# Mutational analysis of a nanobody designed against a DUF1320 domain-containing protein

The target was a DUF1320 domain-containing protein with the sequence: MTDRKYLPTLSELVDRLSIVQLKEVFISDHKEEYAQEISDIVHDIDAILSDENIILDGNTIRAIIVLSQMNLHIWHNESNYRKGIKDGNNLELTHGLNGIRNTAKNKIQETAGGRKDYKIDCLAAEFKDWDISWSA

The starting binder was a 118-residue nanobody (VHH) with the sequence: QVQLVETGGGLVQPGGSLKLSCAASGSIRDIVETGWYRQAPGKQRELVATMASNGGTYSEDSVKGRFTISRDNAKNTVYLQMNSLKPEDTAVYYCNAWAMLQSFVDYWGQGTQVTVSS

Structure prediction before any mutation:
């Protein structure tokens, strides 16, 4: 058993992996540092899956994909907002995307058990066309 | 933690030039973009120009062709070359950098005054 006093949960590591992967792709410097950080995160994910006997099912894999897509959309929206490429809804869009991101993190964490992030962004309801069929 | 220090502001006549510098220090690894904003008296802060990590640049239409953003990676310094300055360019110019940590974070310098006047 790996000794983990206070370490990131599975969903936190998956979220961080998605973000560092964006950094490795989109930040021109420090590629070796990002690659090492990714390797460390992948190692810790494998340790959690093995130590807790977690089998990722299709719905969990789907939640990982949703999380990654939301992180990419948030990155893109934040960059566009600062470049003046505005549609007037950038703040609401980021809040909605964070709501979906946090829901996906909670779905991933349900597979692993442990603590659950309840920070659900209420602005996500303003993007009705973005409803996700988590129960299908 | 990222610290940004602006220099190069001052008083200049219309048609003149200034070059602003923004030196970054601290935990600069995760900076996605660096840029310049300005705030004239009684107005909201507005974007002037940005530079992405890969060297891509963006400038607002009001300054395009007159202002050029550049950088020196060895010095962790971003520059704003301002040419053909007009009185309406008078403002406090702020350096900004934004990073992705667990969420997006903005860092701001203290600002440097640019005054374009006869």

The site on the target was largely helical. One part ran from I19 and K23 through a loop (I27 to H30) to Y34 and E37, and the other comprised helical residues from N71 to K83, together with T94, N98 and R101. In the starting complex, the binder's CDR2 met the loop, CDR1 reached target K23, Y34 and W75, and CDR3 lay against target I19, W75 and R82.

Residues are numbered sequentially along each chain, not by an antibody scheme. Nothing was measured experimentally; all structures and binding effects were computational predictions. Each design was built on, and compared with, the best one so far, termed the baseline.

## Design 1: S53G

Once S53G was made, the binder was predicted to grip the target more tightly than the starting sequence did. In CDR2, serine had rested against target I27 and hydrogen bonded with target S28. Glycine gave up the side-chain contacts but paired its backbone with that of S28, while binder N54 gained a similar bond to target F26. Removing the side chain may have let the two backbones fit together better. In CDR1, D30 lost some contacts, but R29 escaped a close approach to the like charge of target K23. This design became the baseline.

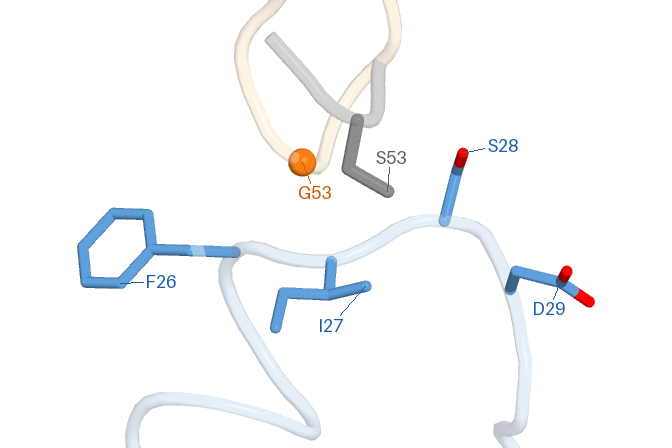
S53G near target F26, I27, S28 and D29, with the old side chain in gray, the new one in orange and target residues in blue. Throughout, dashed lines are the polar contacts of just the one model drawn; some don't hold up in repeat predictions, and the text doesn't count them.

## Design 2: R29H

As far as predicted binding went, R29H was neutral. Histidine preserved this CDR1 position's contact with target H30 and its backbone hydrogen bond to target Y34, but lost the salt bridge to target E37 and the packing against target E33. The salt bridge therefore seemed to contribute little, as is common where water competes for charged groups. The baseline kept arginine.

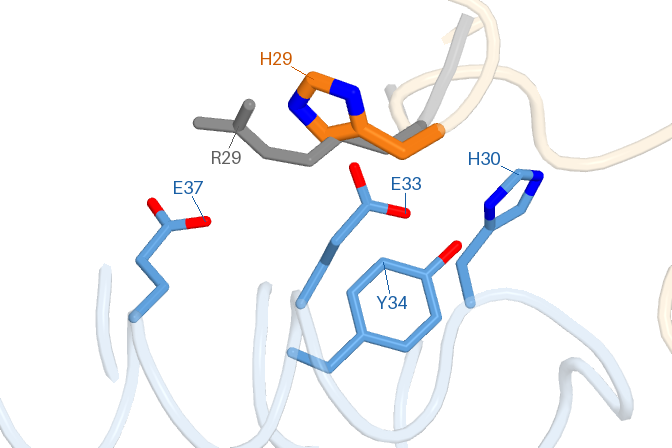
R29H with target H30, E33, Y34 and E37.

## Design 3: I31T

The I31T form of the binder was predicted to hold the target less tightly. This CDR1 isoleucine had only grazed target I27 and Y34, and threonine grazed I27 alone, so direct contacts explained little. Isoleucine may instead have supported the shape of CDR1, and it was retained.

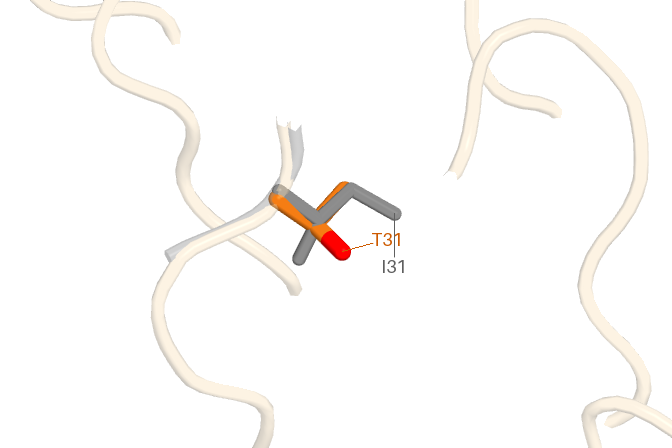
The I31T mutation in the binder.

## Design 4: E33W+L101A

Per the model, E33W+L101A probably enhanced recognition of the target by a large margin. In CDR1, tryptophan maintained the hydrogen bond and packing that glutamate had made with target S79, and extended onto target R82 and K83. A broad aromatic ring suits such residues, which offer long aliphatic stems as well as positive charge. In CDR3, position 101 only brushed target I19 and R101, whether leucine or alanine.

A few contacts disappeared elsewhere, including the bond from binder N54 to target F26. The new packing pointed to tryptophan as the source of the gain, but the two mutations were not separated. Both entered the baseline.

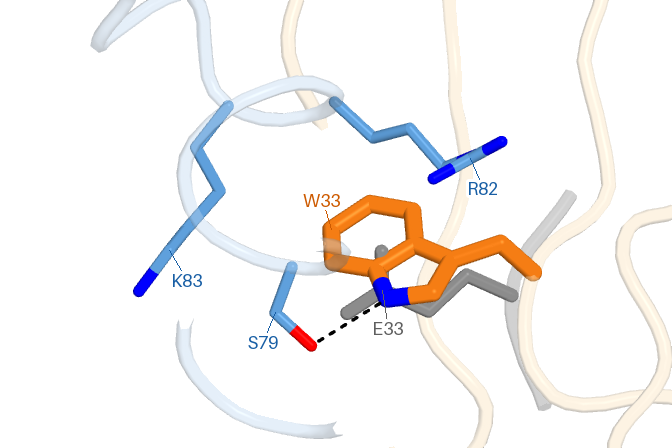
E33W with target S79, R82 and K83.

## Design 5: I31W

With I31W in place, the binder was expected to grip the target far more loosely than the baseline did. Tryptophan, like isoleucine, scarcely reached target I27, and binder I28 lost its contact with target H30. These small changes did not account for so large a penalty. Since both a smaller polar residue and a bulky aromatic one had fared worse, position 31 plausibly needed a particular fit within the nanobody itself. The mutation was dropped.

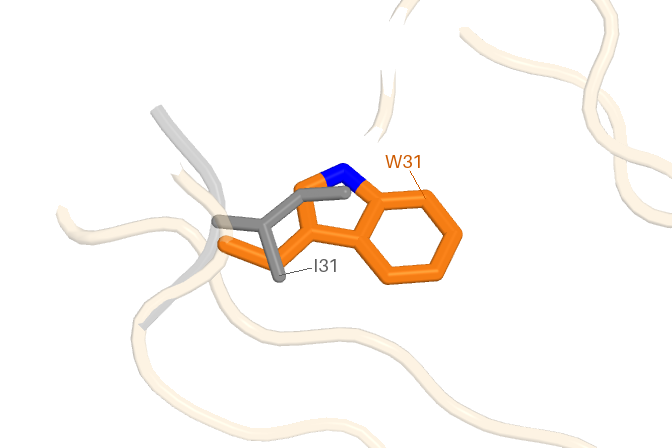
The I31W mutation in the binder.

## Design 6: W98L

For modelled binding, W98L made little difference. The CDR3 tryptophan had lain against target E78 and R82, whereas leucine reached only R82. Among other shifts, binder F104 picked up contacts with target W75 and E78, which may have compensated for the smaller side chain. The baseline was unchanged.

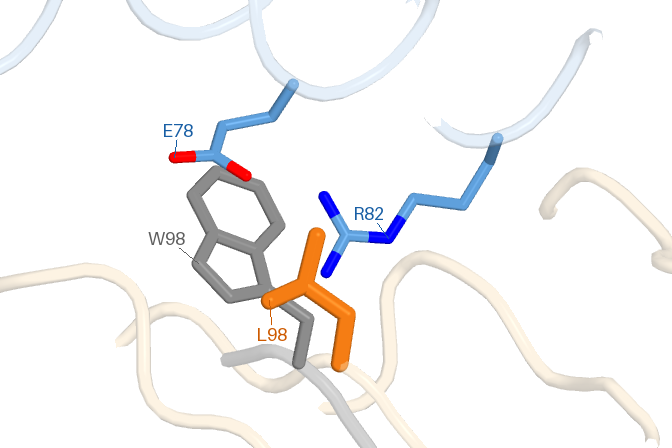
W98L with target E78 and R82.

## Design 7: G53S+Y58D+F104Q

The G53S+Y58D+F104Q form had a far weaker computed grip on the target. Serine kept both hydrogen bonds to target S28 and added contacts with target F26 and I27. Glutamine in CDR3 stayed against target I74 and gained a hydrogen bond to target N98. In CDR2, however, aspartate all but lost the packing that tyrosine had made on target K83 and G84. That was the most visible loss, although this design alone could not assign the blame. None of the mutations was kept.

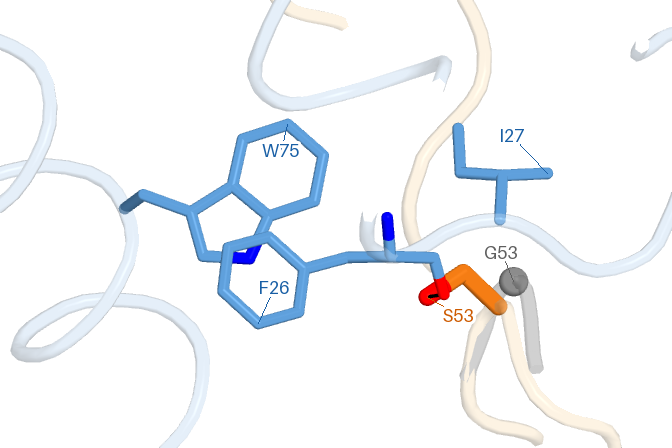
G53S with target F26, I27 and W75.

## Design 8: G53T+F104M

According to the model, G53T+F104M probably impaired recognition of the target. Threonine lost both of glycine's hydrogen bonds to target S28, perhaps because its branched side chain kept the backbones apart. Methionine broadened the packing at position 104 from target I74 to N71 and W75 as well, but binder D106 came close to the like charge of target E78. The individual effects were unresolved, and the pair was discarded.

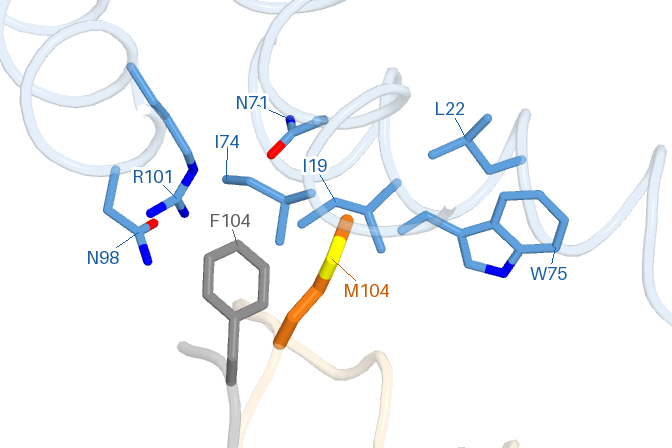
F104M among target residues including N71, I74 and W75.

## Design 9: Y58D

In terms of predicted binding, Y58D alone was strongly detrimental. Tyrosine had covered target K83 and G84, while aspartate touched only K83 and formed no salt bridge with it. The aromatic surface was apparently worth more than a negative charge beside this lysine. This mutation could have accounted for much of the loss in design 7, and tyrosine stayed in the baseline.

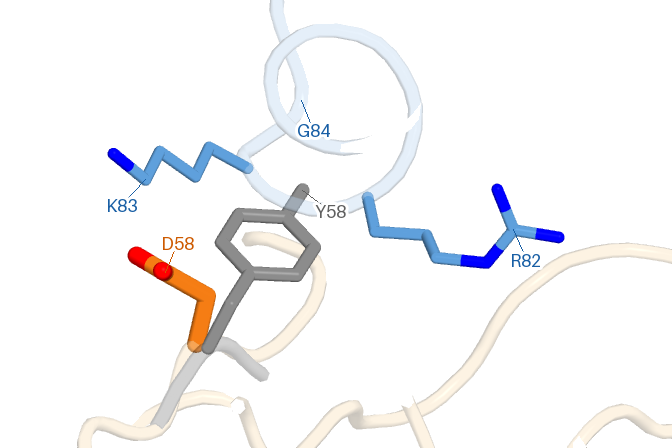
Y58D with target R82, K83 and G84.

## Design 10: D30Q+N54F+M100V

Once D30Q+N54F+M100V was introduced, the binder was predicted to hold the target much more loosely. In CDR1, glutamine lost aspartate's salt bridge to target K23 and found no lasting replacement, and neighbouring binder R29 lost its backbone hydrogen bond to target Y34. Phenylalanine in CDR2 gained packing on target I27. Valine in CDR3 kept target I19 and W75 but exchanged packing on N71 for K23. The missing salt bridge was a plausible, though unisolated, cause, and the baseline stood.

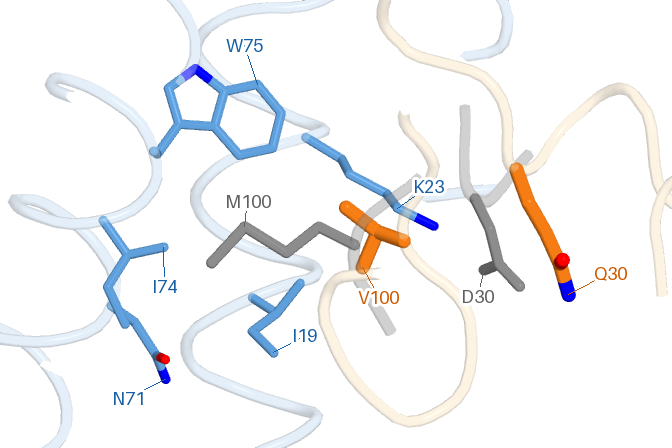
M100V and D30Q with target I19, K23, N71, I74 and W75.

## Design 11: G53S+A101L

The G53S+A101L form, which restored two starting residues, gripped the target less tightly in the prediction. Serine lost glycine's hydrogen bonds to target S28 and only skimmed the loop. Leucine, like alanine, made marginal contact, while the adjacent binder Q102 lost its backbone hydrogen bond to target R101. Either loss could have mattered, and neither reversion was adopted.

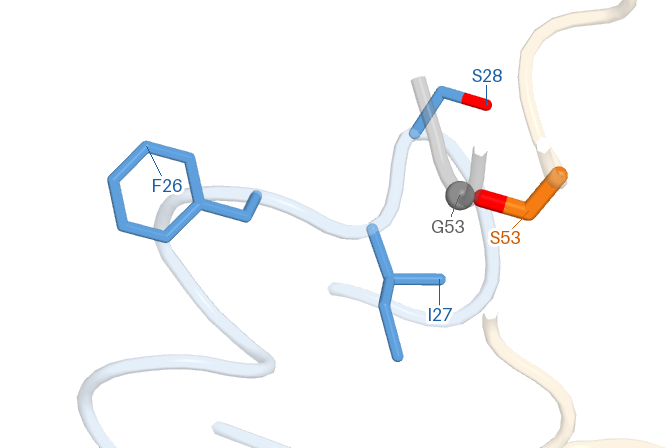
G53S with target F26, I27 and S28.

## Design 12: W33Y

Per the model, W33Y probably left recognition of the target intact. Tyrosine still lay against target S79 and R82, although it lacked tryptophan's hydrogen bond to S79 and its contact with target K83. This suggested that aromatic packing over S79 and R82 mattered more than the hydrogen bond. The baseline retained tryptophan.

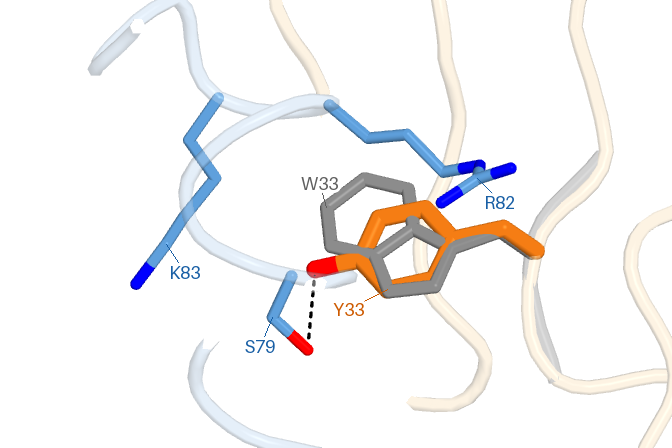
W33Y with target S79, R82 and K83.

## Design 13: T50I

After T50I, the binder was expected to grip the target far more loosely. In the baseline, this CDR2 threonine both touched target R82 and hydrogen bonded to its backbone. Isoleucine preserved the packing but had no hydroxyl to offer, and may have left a backbone polar group covered without a partner. A new salt bridge between binder D30 and target R16 did not make up the difference, and the mutation was rejected.

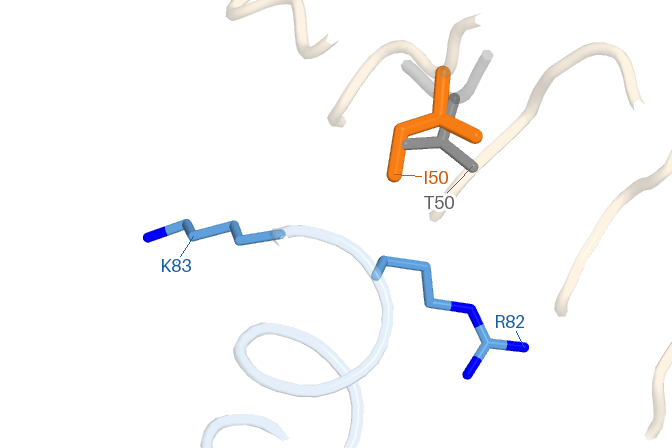
T50I with target R82 and K83.

## Design 14: I28T+M100F+Q102E

As far as computed binding went, I28T+M100F+Q102E was beneficial. Phenylalanine kept methionine's contacts with target I19, N71 and W75 and its backbone hydrogen bond to target K23, and also reached target I74. A rigid ring may have filled this largely hydrophobic patch more completely. Glutamate kept the backbone hydrogen bond to target R101 and brought a complementary charge, though no salt bridge appeared. Threonine in CDR1 loosened the contact with target H30. No single mutation could be credited, and all three passed into the baseline.

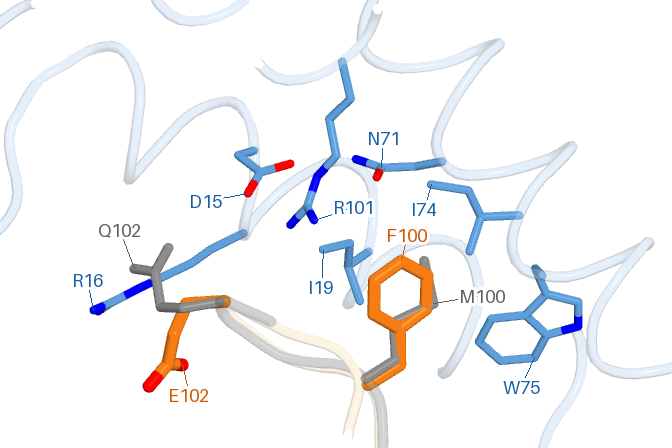
M100F and Q102E among target residues including I19, N71, I74, W75 and R101.

## Design 15: S103F

The S103F form was predicted to grip the target about as tightly as the baseline. Neither serine nor phenylalanine made a persistent target contact from this CDR3 position, so the extra hydrophobic surface presumably went unused. Binder A101 gained a backbone hydrogen bond to target R101 without evident benefit, and serine was kept.

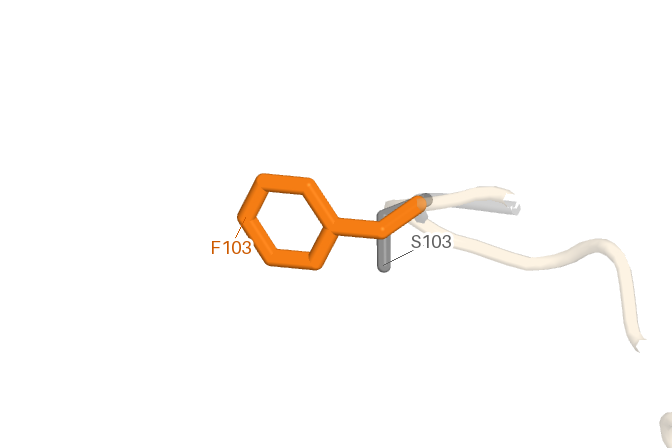
The S103F mutation in the binder.

## Design 16: G53S+A101L

In the model, G53S+A101L probably impaired recognition when applied to the updated baseline. Serine rested on target I27 but again lost the hydrogen bonds to target S28, and leucine made only glancing contact with target I19 and K23. A new salt bridge from binder E60 to target K86 did not compensate. The result agreed with the preference for glycine in design 1, although a contribution from leucine could not be excluded. The pair was not carried forward.

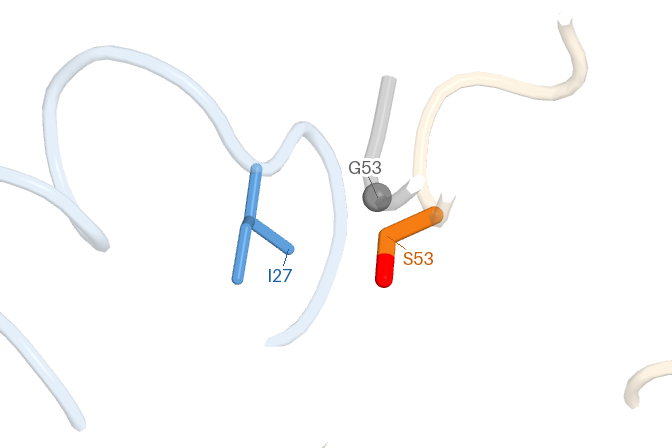
G53S with target I27.

## The resulting binder and the target's preferences

The best binder overall was design 14, which carried I28T+E33W+S53G+M100F+L101A+Q102E relative to the start. It was predicted to bind far better than the starting nanobody, and its interface was modelled with confidence. Its sequence was: QVQLVETGGGLVQPGGSLKLSCAASGSTRDIVWTGWYRQAPGKQRELVATMAGNGGTYSEDSVKGRFTISRDNAKNTVYLQMNSLKPEDTAVYYCNAWAFAESFVDYWGQGTQVTVSS

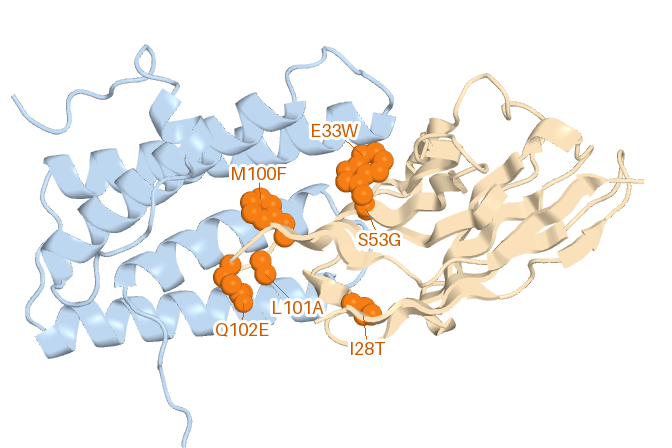
The whole final complex, with the target in pale blue, the binder in pale orange and side chains that differ from the start as orange spheres.

Around target S79, R82 and K83, the predictions favored aromatic packing with a well-placed polar anchor: tryptophan or tyrosine at binder position 33, tyrosine at 58 and a hydrogen-bonding threonine at 50. Against the target loop at S28, they favored glycine at binder position 53. The best design also placed binder F100 and F104 on the hydrophobic surface around target I74 and paired binder D30 with target K23, although these choices, like T28, A101 and E102 in the binder, were tested only in combination.

The binder tolerated R29H, W98L and S103F without predicted gain. The predictions argued against adding a side chain at binder position 53, replacing the hydroxyl-bearing residue at 50 with isoleucine, exchanging the ring at 58 for an acid, or changing I31 to a smaller polar or bulkier aromatic residue, even though that isoleucine hardly met the target.